# Editing a nanobody against the lectin domain of SNAI

A threonine at the very end of the target chain sat at the heart of this site, met by side chains from two loops of a nanobody and from its framework. The target was the ricin B-type lectin domain of SNAI, a ribosome-inactivating protein from elder (Sambucus nigra). Structures and outcomes alike were computed, not measured, with each edit's effect inferred from the predicted interface.

Target sequence: VEPLVTFIVGYKQMCLRENGENNFVWLEDCVLNRVQQEWALYGDGTIRVNSNRSLCVTSEDHEPSDLIVILKCEGSGNQRWVFNTNGTISNPNAKLLMDVAQRDVSLRKIILYRPTGNPNQQWITT

Starting nanobody: DVQLVESGGGLVQPGGSLRLSCAASESLSNFKLVAWYRQGPGEQRELVAVIFIDGSTIYADSVKGRFTISRDNAKNMVYLLMSNLRPEDTAVYYCNRKRAGPWGQGTQVTVSS

Modelled complex:
Amino acid sequence: VEPLVTFIVGYKQMCLRENGENNFVWLEDCVLNRVQQEWALYGDGTIRVNSNRSLCVTSEDHEPSDLIVILKCEGSGNQRWVFNTNGTISNPNAKLLMDVAQRDVSLRKIILYRPTGNPNQQWITT
Amino acid sequence: DVQLVESGGGLVQPGGSLRLSCAASESLSNFKLVAWYRQGPGEQRELVAVIFIDGSTIYADSVKGRFTISRDNAKNMVYLLMSNLRPEDTAVYYCNRKRAGPWGQGTQVTVSS
């Protein structure tokens, strides 16, 4: 079964971007068809770098405000994500949501945070 | 169930123009964005242009300066005005608000001399 290949657009209409293995995910201006902004959404709940599908979006410590990192896919709950119908992206193990830190896109920081209902926790695939 | 229906495709010579239409079954104000995509023969579907609820737009580099995305909230329509068309623009064009679908039938654009 083929994964869904997509951009992930968030707060202030900016896109999630990978920076390579062992680096943080951050938010930047969307550039259509830029490979670093393309993600493969797998049925196992992983969000993988489309250009290297052995790499997964990962939450290591499950603490609020922890930065989200790209690591090799290992099949753990640290790499399980749910795209919810309310527009949030959750990690069920952490019970936290993908969040643009401090609602400040200039920081480029994507973290896990408690549900707040604020726009910096809203995401759409395109 | 929201439907987006594409129309306006056709056969056109290089350098020509077409305007594609995307008709929505509900108010465009309910969507944070609408995007045009295209899929050429043997290719993956790719983004062409995005228009956001605030009216801002983003274009693929391959179409910048030639294509214009716009919307008419009163008519619940999103348009893609394509000018100076090239053979490599040949594709089935789709509009959608979410990459996950559902997808319409699309509208075929063929640019051939």
């Amino acid at each position: 079964v083929e994964p869904l290949v997509t951009f992930i657009v968030g707060y202030k209409q900016m896109c999630l971007r990978e920076n390579g293995e062992n680096n943080f995910v951050w938010l930047e201006d969307c550039v259509l068809n830029r490979v670093q902004q393309e993600w493969a959404l797998y049925g196992d709940g992983t969000i993988r770098v489309n250009s290297n599908r052995s790499l997964c979006v990962t939450s290591e410590d499950h603490e609020p405000s922890d930065l989200i990192v790209i690591l090799k896919c290992e099949g753990s709950g640290n790499q399980r994500w749910v795209f919810n119908t309310n527009g949030t992206i959750s990690n069920p193990n952490a019970k936290l949501l993908m969040d643009v830190a401090q609602r400040d896109v200039s920081l480029r920081k994507i973290i896990l945070y408690r549900p707040t209902g604020n726009p910096n926790q809203q995401w759409i695939t395109t | 169930d929201v439907q987006l229906v594409e129309s306006g495709g056709g056969l056109v010579q290089p350098g020509g123009s077409l305007r594609l239409s995307c008709a929505a079954s509900e108010s465009l104000s309910n969507f944070k964005l609408v995007a045009w995509y295209r899929q050429g023969p043997g290719e993956q579907r790719e983004l062409v242009a995005v228009i956001f609820i605030d009216g801002s737009t983003i274009y693929a580099d391959s179409v910048k300066g030639r294509f214009t995305i716009s919307r008419d909230n009163a008519k619940n329509m999103v348009y893609l005005l394509m000018s100076n068309l090239r053979p490599e623009d040949t594709a089935v064009y789709y509009c959608n608000r979410k990459r996950a679908g559902p997808w319409g039938q699309g509208t075929q654009v063929t640019v051939s001399s």

Numbering runs sequentially along each chain, not by an antibody scheme. That threonine, target T126, touched the binder's L33 in CDR1, Y37 and L47 in the framework, and R99 in CDR3, while CDR2 covered target V9, Q13, C30 and L32. A script made each candidate by editing the parent sequence, meaning the best binder up to that point.

1. F52L/R97T replaced a CDR2 ring that lay against target V9 and Q13, and a CDR3 arginine that grazed target I124 and T125. The variant's predicted affinity, set against the parent sequence, came out behind. The model could not place it reliably. Leucine may have been a poor substitute for the broad aromatic face, but neither edit was tested alone.

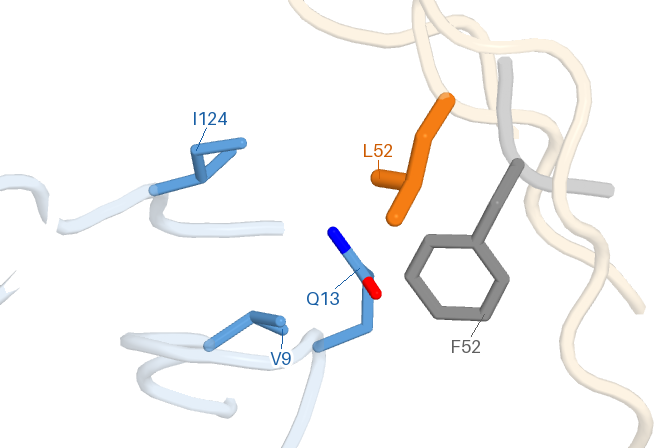
F52L is shown with the old side chain in gray, the new one in orange, and target V9, Q13 and I124 in blue. Dashes in these pictures mark polar contacts in a single prediction; a bond that most other predictions lack is treated as absent in the text.

2. F52Y/R99Y added a hydroxyl to the same ring and replaced R99, which lay along target L4, V5, T6, T125 and T126 and hydrogen-bonded to the backbones of V5 and T126. Placed in the parent sequence, the pair shifted predicted binding very unfavorably. No dependable complex emerged. Tyrosine probably could not reproduce arginine's bonds to both ends of the target chain.

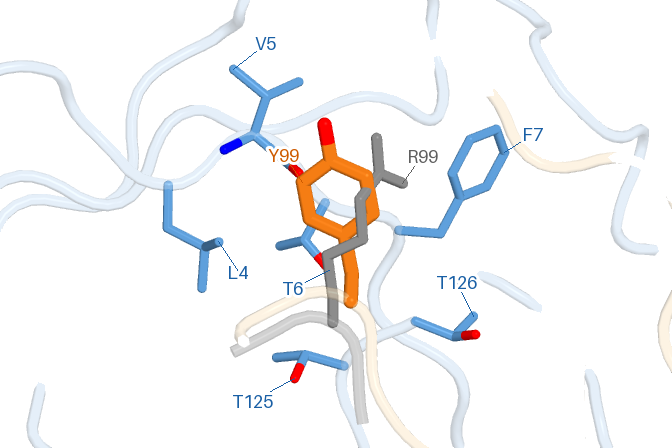
R99Y is overlaid on the parent's pose, among target L4, V5, T6, T125 and T126.

3. F52A/R99Y removed the ring beside target V9 and Q13 altogether and again replaced the bridging arginine. Given these edits, the model expected greatly diminished binding. The pose was uncertain. The shared R99Y was a natural suspect, although an edit at position 52 accompanied it both times.

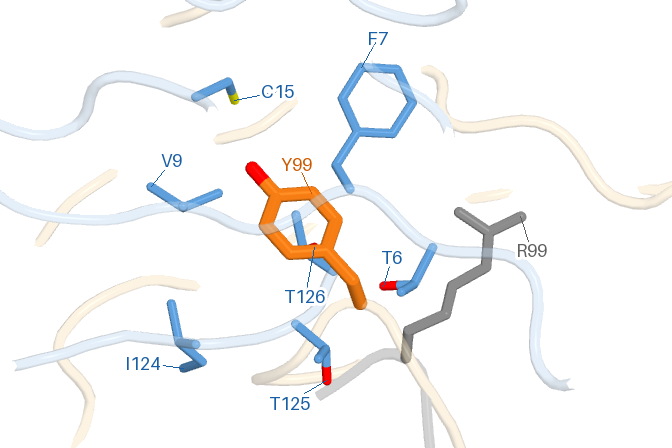
R99Y is laid onto the parent's pose, near target T6, F7, V9 and I124 to T126.

4. K32T shortened a CDR1 lysine that only brushed target Q122. What this did to the binder was lower its predicted affinity. The variant had no trustworthy placement, and so faint an original contact did not explain the loss.

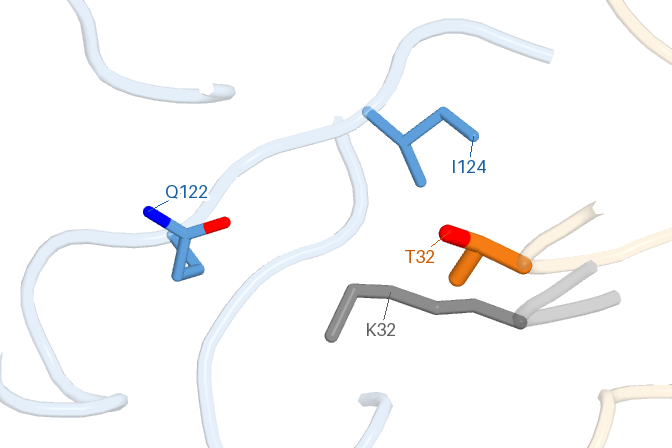
K32T appears beside target Q122 and I124.

5. A35W/V50P/Y59D changed an alanine at the edge of target T126, a valine resting on target L32 and a tyrosine just reaching that leucine. The modelled interaction with the target suffered badly. No clear arrangement was found. A bulky tryptophan, a backbone-constraining proline or a new charge could each have disturbed this face of the nanobody.

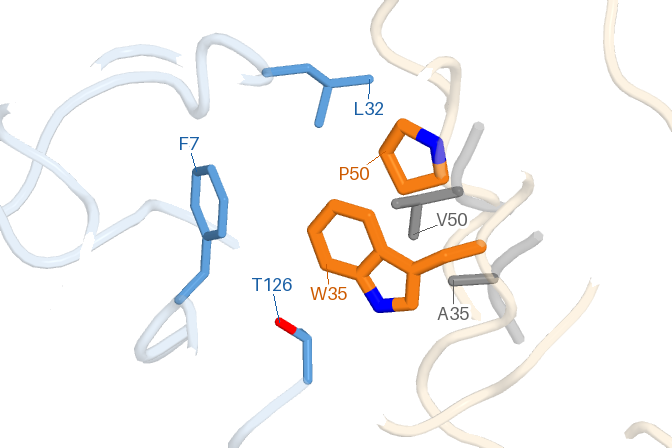
A35W and V50P are drawn with target F7, L32 and T126.

6. V50G stripped away the CDR2 side chain that rested on target L32. In predicted affinity, this candidate came out far behind the parent sequence. Its position on the target was unresolved. Glycine offers little nonpolar surface and loosens a strand, so valine may have supported both the contact and the local fold.

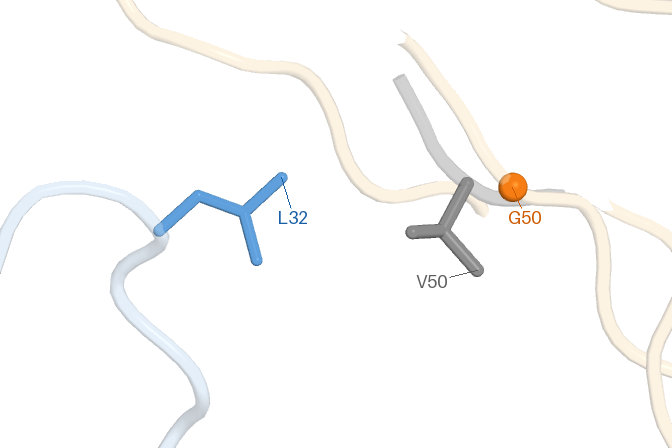
V50G is shown next to target L32.

7. L33T/D54H replaced a CDR1 leucine nestled against target I124 and T126, and a CDR2 aspartate that skimmed target Q13. In the parent sequence, these edits shifted computed binding sharply for the worse. The model settled on no convincing complex. A shorter, polar threonine plausibly covered the target's isoleucine less well, though the histidine may also have contributed.

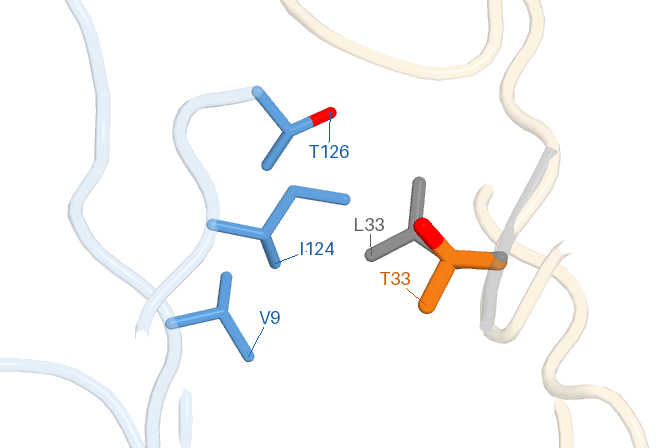
L33T is superimposed on the parent's pose, with target V9, I124 and T126.

8. S29L/S56N changed a CDR1 serine with no lasting target contact and a CDR2 serine hydrogen-bonded to target Q13. Given this pair, the model expected improved binding, and both edits were carried forward. N56 kept the bond, while L29 stayed off the target. An amide can both donate to and accept from glutamine, which may have helped, but an indirect effect of L29 was also possible.

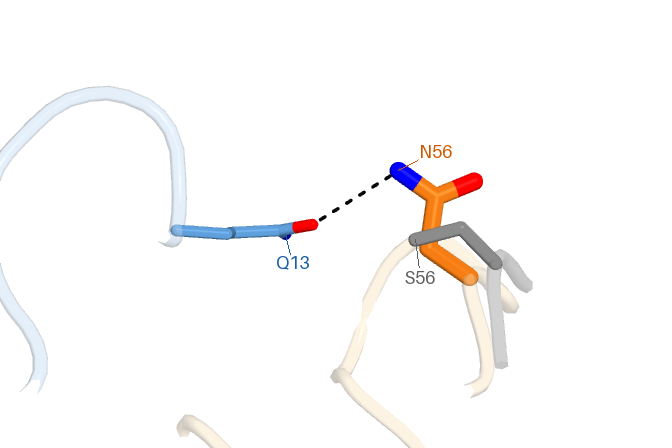
S56N is shown with target Q13.

9. K98D reversed the charge of a CDR3 residue that lightly touched target T125. This kept predicted affinity about unchanged, and the edit was not retained. D98 grazed target T125 and T126. Binder A100 gained contact with target L4, while Y37 lost its packing against target T126 and R99 against target T6, so gains and losses may have cancelled.

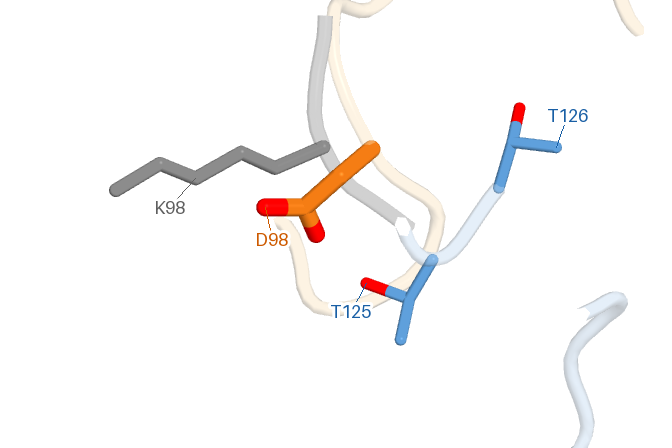
K98D appears alongside target T125 and T126.

10. N56T/I58R replaced the asparagine bonded to target Q13 and a CDR2 isoleucine lying on target C30 and L32. The predicted interaction suffered heavily. R58 still met L32 and bonded to the backbone of C30, but T56 let go of Q13, and a bond that the parent's D54 made to Q13 also vanished. Losing hold of that glutamine was a plausible cause, as was putting charge on a nonpolar patch.

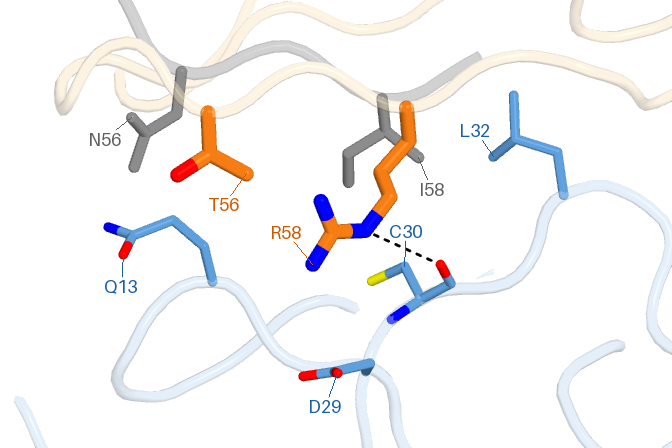
I58R and N56T are drawn with target Q13, D29, C30 and L32.

11. L33I/N56R altered the leucine against target I124 and T126 and the asparagine bonded to target Q13. Set against the parent sequence, the variant's computed affinity fell far behind. It could not be positioned with confidence. Isoleucine branches closer to the backbone than leucine, and arginine is much longer than asparagine, so either might have fitted poorly.

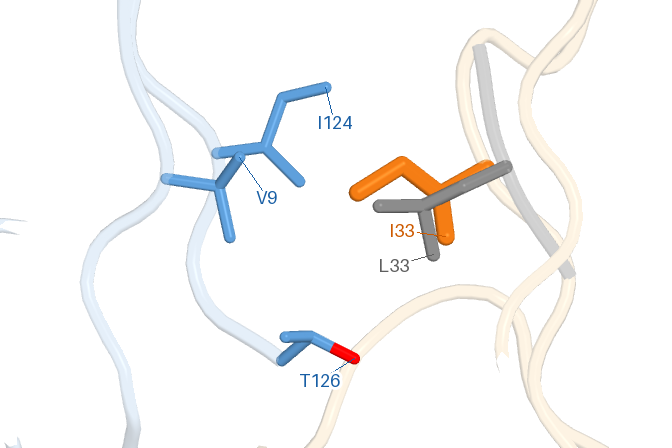
L33I is shown near target V9, I124 and T126.

12. L33V/N56S shortened that same leucine and restored the original serine opposite target Q13. Placed in the parent sequence, the edits moved predicted binding strongly downward. S56 kept the hydrogen bond, but V33 reached only target I124. Binder F52 also met I124, while Y37 and L47 lost their packing against target T126 and R99 against target T6. The smaller residue at 33 may have loosened the cluster around the terminal threonine.

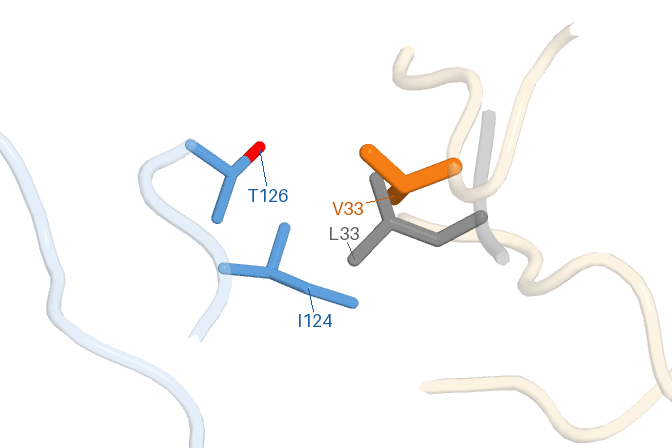
L33V appears with target I124 and T126.

13. D54T replaced the CDR2 aspartate that hydrogen-bonded to target Q13. Given this edit, the model expected much weaker binding. Yet T54 retained the bond and also lay against the glutamine, so the contacts did not account for the result.

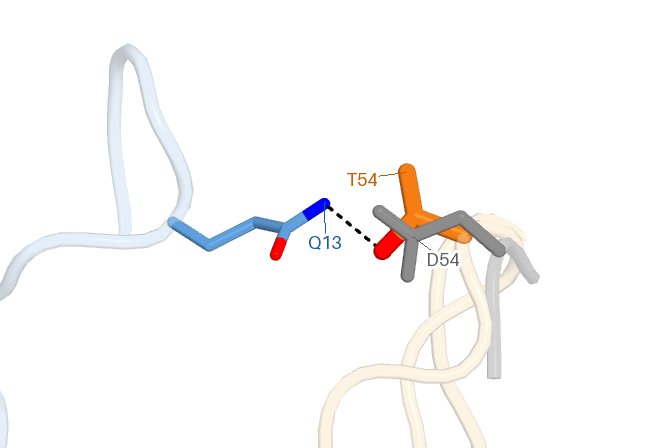
D54T is drawn beside target Q13.

14. I58L/A100R reshaped the residue on target C30 and L32 and enlarged a CDR3 alanine that scarcely reached target L4. The effect on this binder was a steep drop in predicted affinity. L58 kept both contacts, R100 leaned on L4, and R99 gained a backbone bond with target T125. However, target T126 lost its packing with L33 and its bond from R99, and target N33 lost its bond to L47. Accommodating a second arginine may have strained CDR3.

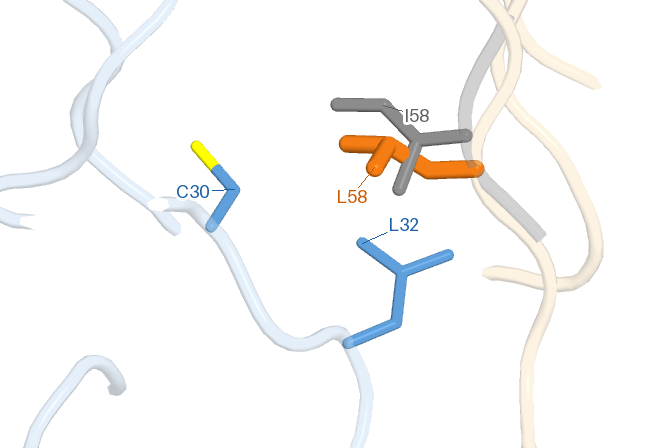
I58L is shown with target C30 and L32.

15. K32P/I58L/A100L replaced a lysine that, in this parent, bonded to target Q122 and rested on target I124, along with the isoleucine on target C30 and L32 and the alanine near target L4. The modelled interaction benefited, and all three edits were kept. P32 stayed on I124 and L58 on L32. L100 settled against target L4, F83 and T125, and the backbones of both R99 and L100 bonded to T125. Binder L33 traded target T126 for V9, V50 left target L32, and L47 lost its bond to target N33. Since candidate 14 also carried I58L, the difference probably came from leucine suiting the nonpolar patch, proline stiffening CDR1, or both.

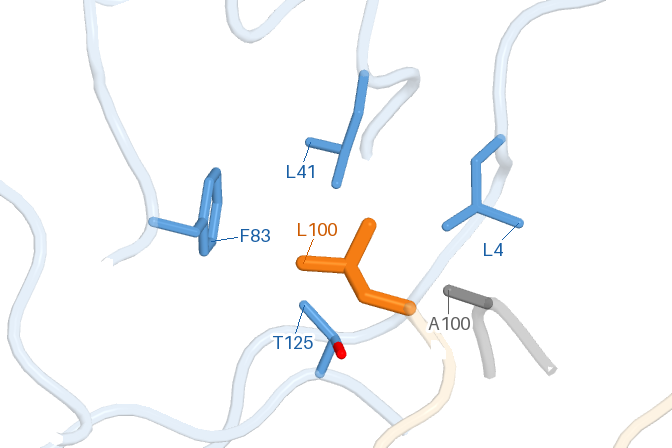
A100L appears among target L4, L41, F83 and T125.

16. K98D was tried again, with the lysine now just brushing target T85 and T125. The variant's predicted affinity came out ahead, making it the parent sequence. D98 lay against target I124 and hydrogen-bonded to both the backbone and side chain of T125, although L47 lost contact with target T126 and D54 its bond to target Q13. The contrast with candidate 9 suggested that the intervening edits had brought CDR3 within reach of these bonds.

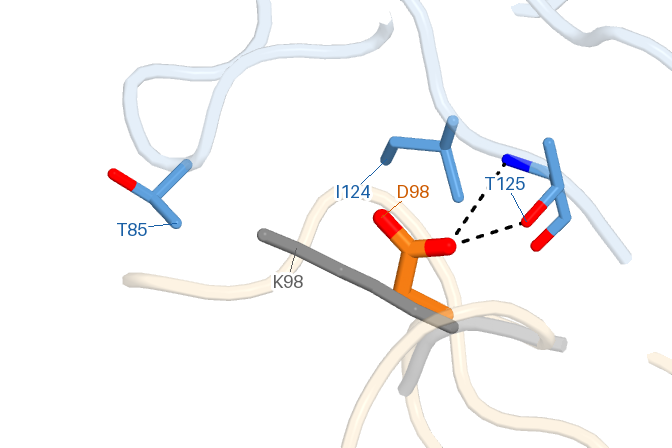
K98D is drawn with target T85, I124 and T125.

17. F52H/D98L changed the ring resting on target Q13 and the aspartate engaging target I124 and T125. Introduced into the parent sequence, the pair made predicted binding far less favorable. No reliable geometry resulted. Leucine's side chain cannot make aspartate's hydrogen bonds, a likely cost, and the more polar ring at 52 may have added to it.

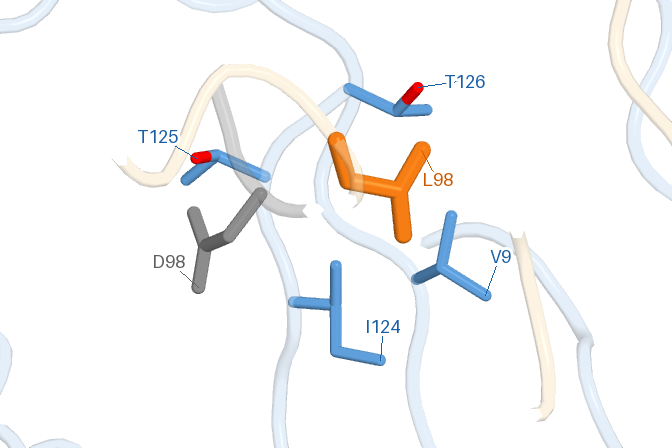
D98L is overlaid on the parent's pose, near target V9, I124, T125 and T126.

18. L33I/V50P/L100H altered a leucine on target V9, I124 and T126, a valine now just skimming T126, and the leucine against target L4, L41, F83 and T125. Given these edits, the model expected severely diminished binding. The binder's placement was left in doubt. Histidine may have been too polar for its patch, but both other edits had already appeared in poorly ranked candidates.

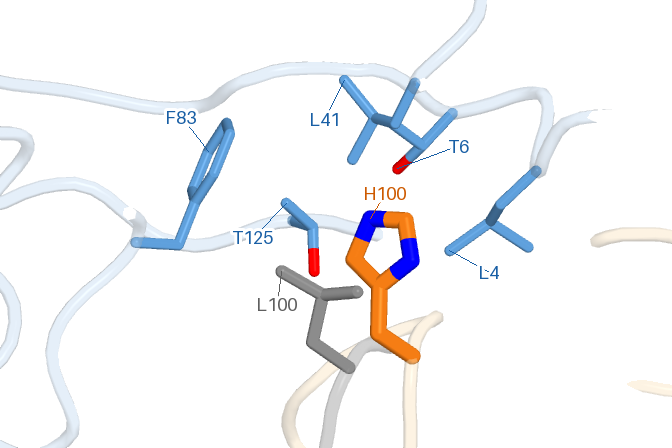
L100H is laid onto the parent's pose, with target L4, T6, L41, F83 and T125.

19. D54T/G101A changed a CDR2 aspartate and a CDR3 glycine, neither in steady contact with the target in this parent. Together they raised predicted affinity, and both were kept. T54 only grazed target Q13, A101 made no lasting contact, and L100 lost target L41, so the contacts offered no explanation. Alanine may have steadied CDR3, or D54 may have become easier to replace than in candidate 13 once it no longer engaged Q13.

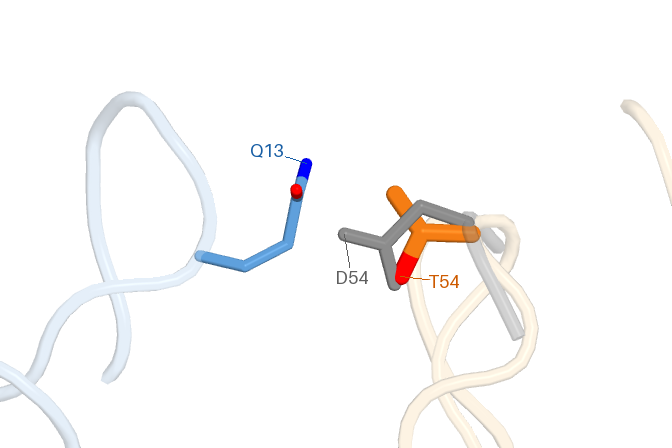
D54T appears next to target Q13.

The best design overall was candidate 19, carrying S29L/K32P/D54T/S56N/I58L/K98D/A100L/G101A. It was predicted to bind far better than the starting nanobody, with a confidently modelled interface.

Final nanobody: DVQLVESGGGLVQPGGSLRLSCAASESLLNFPLVAWYRQGPGEQRELVAVIFITGNTLYADSVKGRFTISRDNAKNMVYLLMSNLRPEDTAVYYCNRDRLAPWGQGTQVTVSS

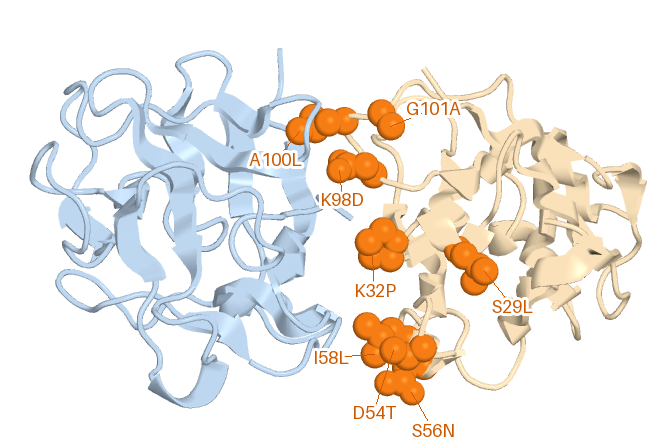
The whole final complex shows the target in pale blue, the binder in pale orange, and side chains that differ from the start as orange spheres.

The predictions favored a binder that gripped the target's last residues, I124 to T126. In CDR3, that meant aspartate at 98 to hydrogen-bond with target T125, arginine at 99 to span both ends of the target chain, and a nonpolar leucine at 100 against target F83. Aspartate helped only after K32P/I58L/A100L was in place. In CDR1, P32 and L33 covered target I124, while framework Y37 held target T126.

Around this core, the favored design set nonpolar L47 and L58 against target L32, kept valine at 50, and laid phenylalanine at 52 against target Q13. Polar framework residues Q44 and D61 added bonds to target P3 and N33, respectively.

The predictions argued against glycine at 50 and threonine at 32, each tested alone. Every candidate that replaced L33, F52 or R99 also lost ground, as did those with proline at 50 or arginine or histidine at 100, though always alongside other edits. Preferences at 54 and 98 depended on the rest of the binder, so an edit rejected in one parent sequence could still be favored in a later one.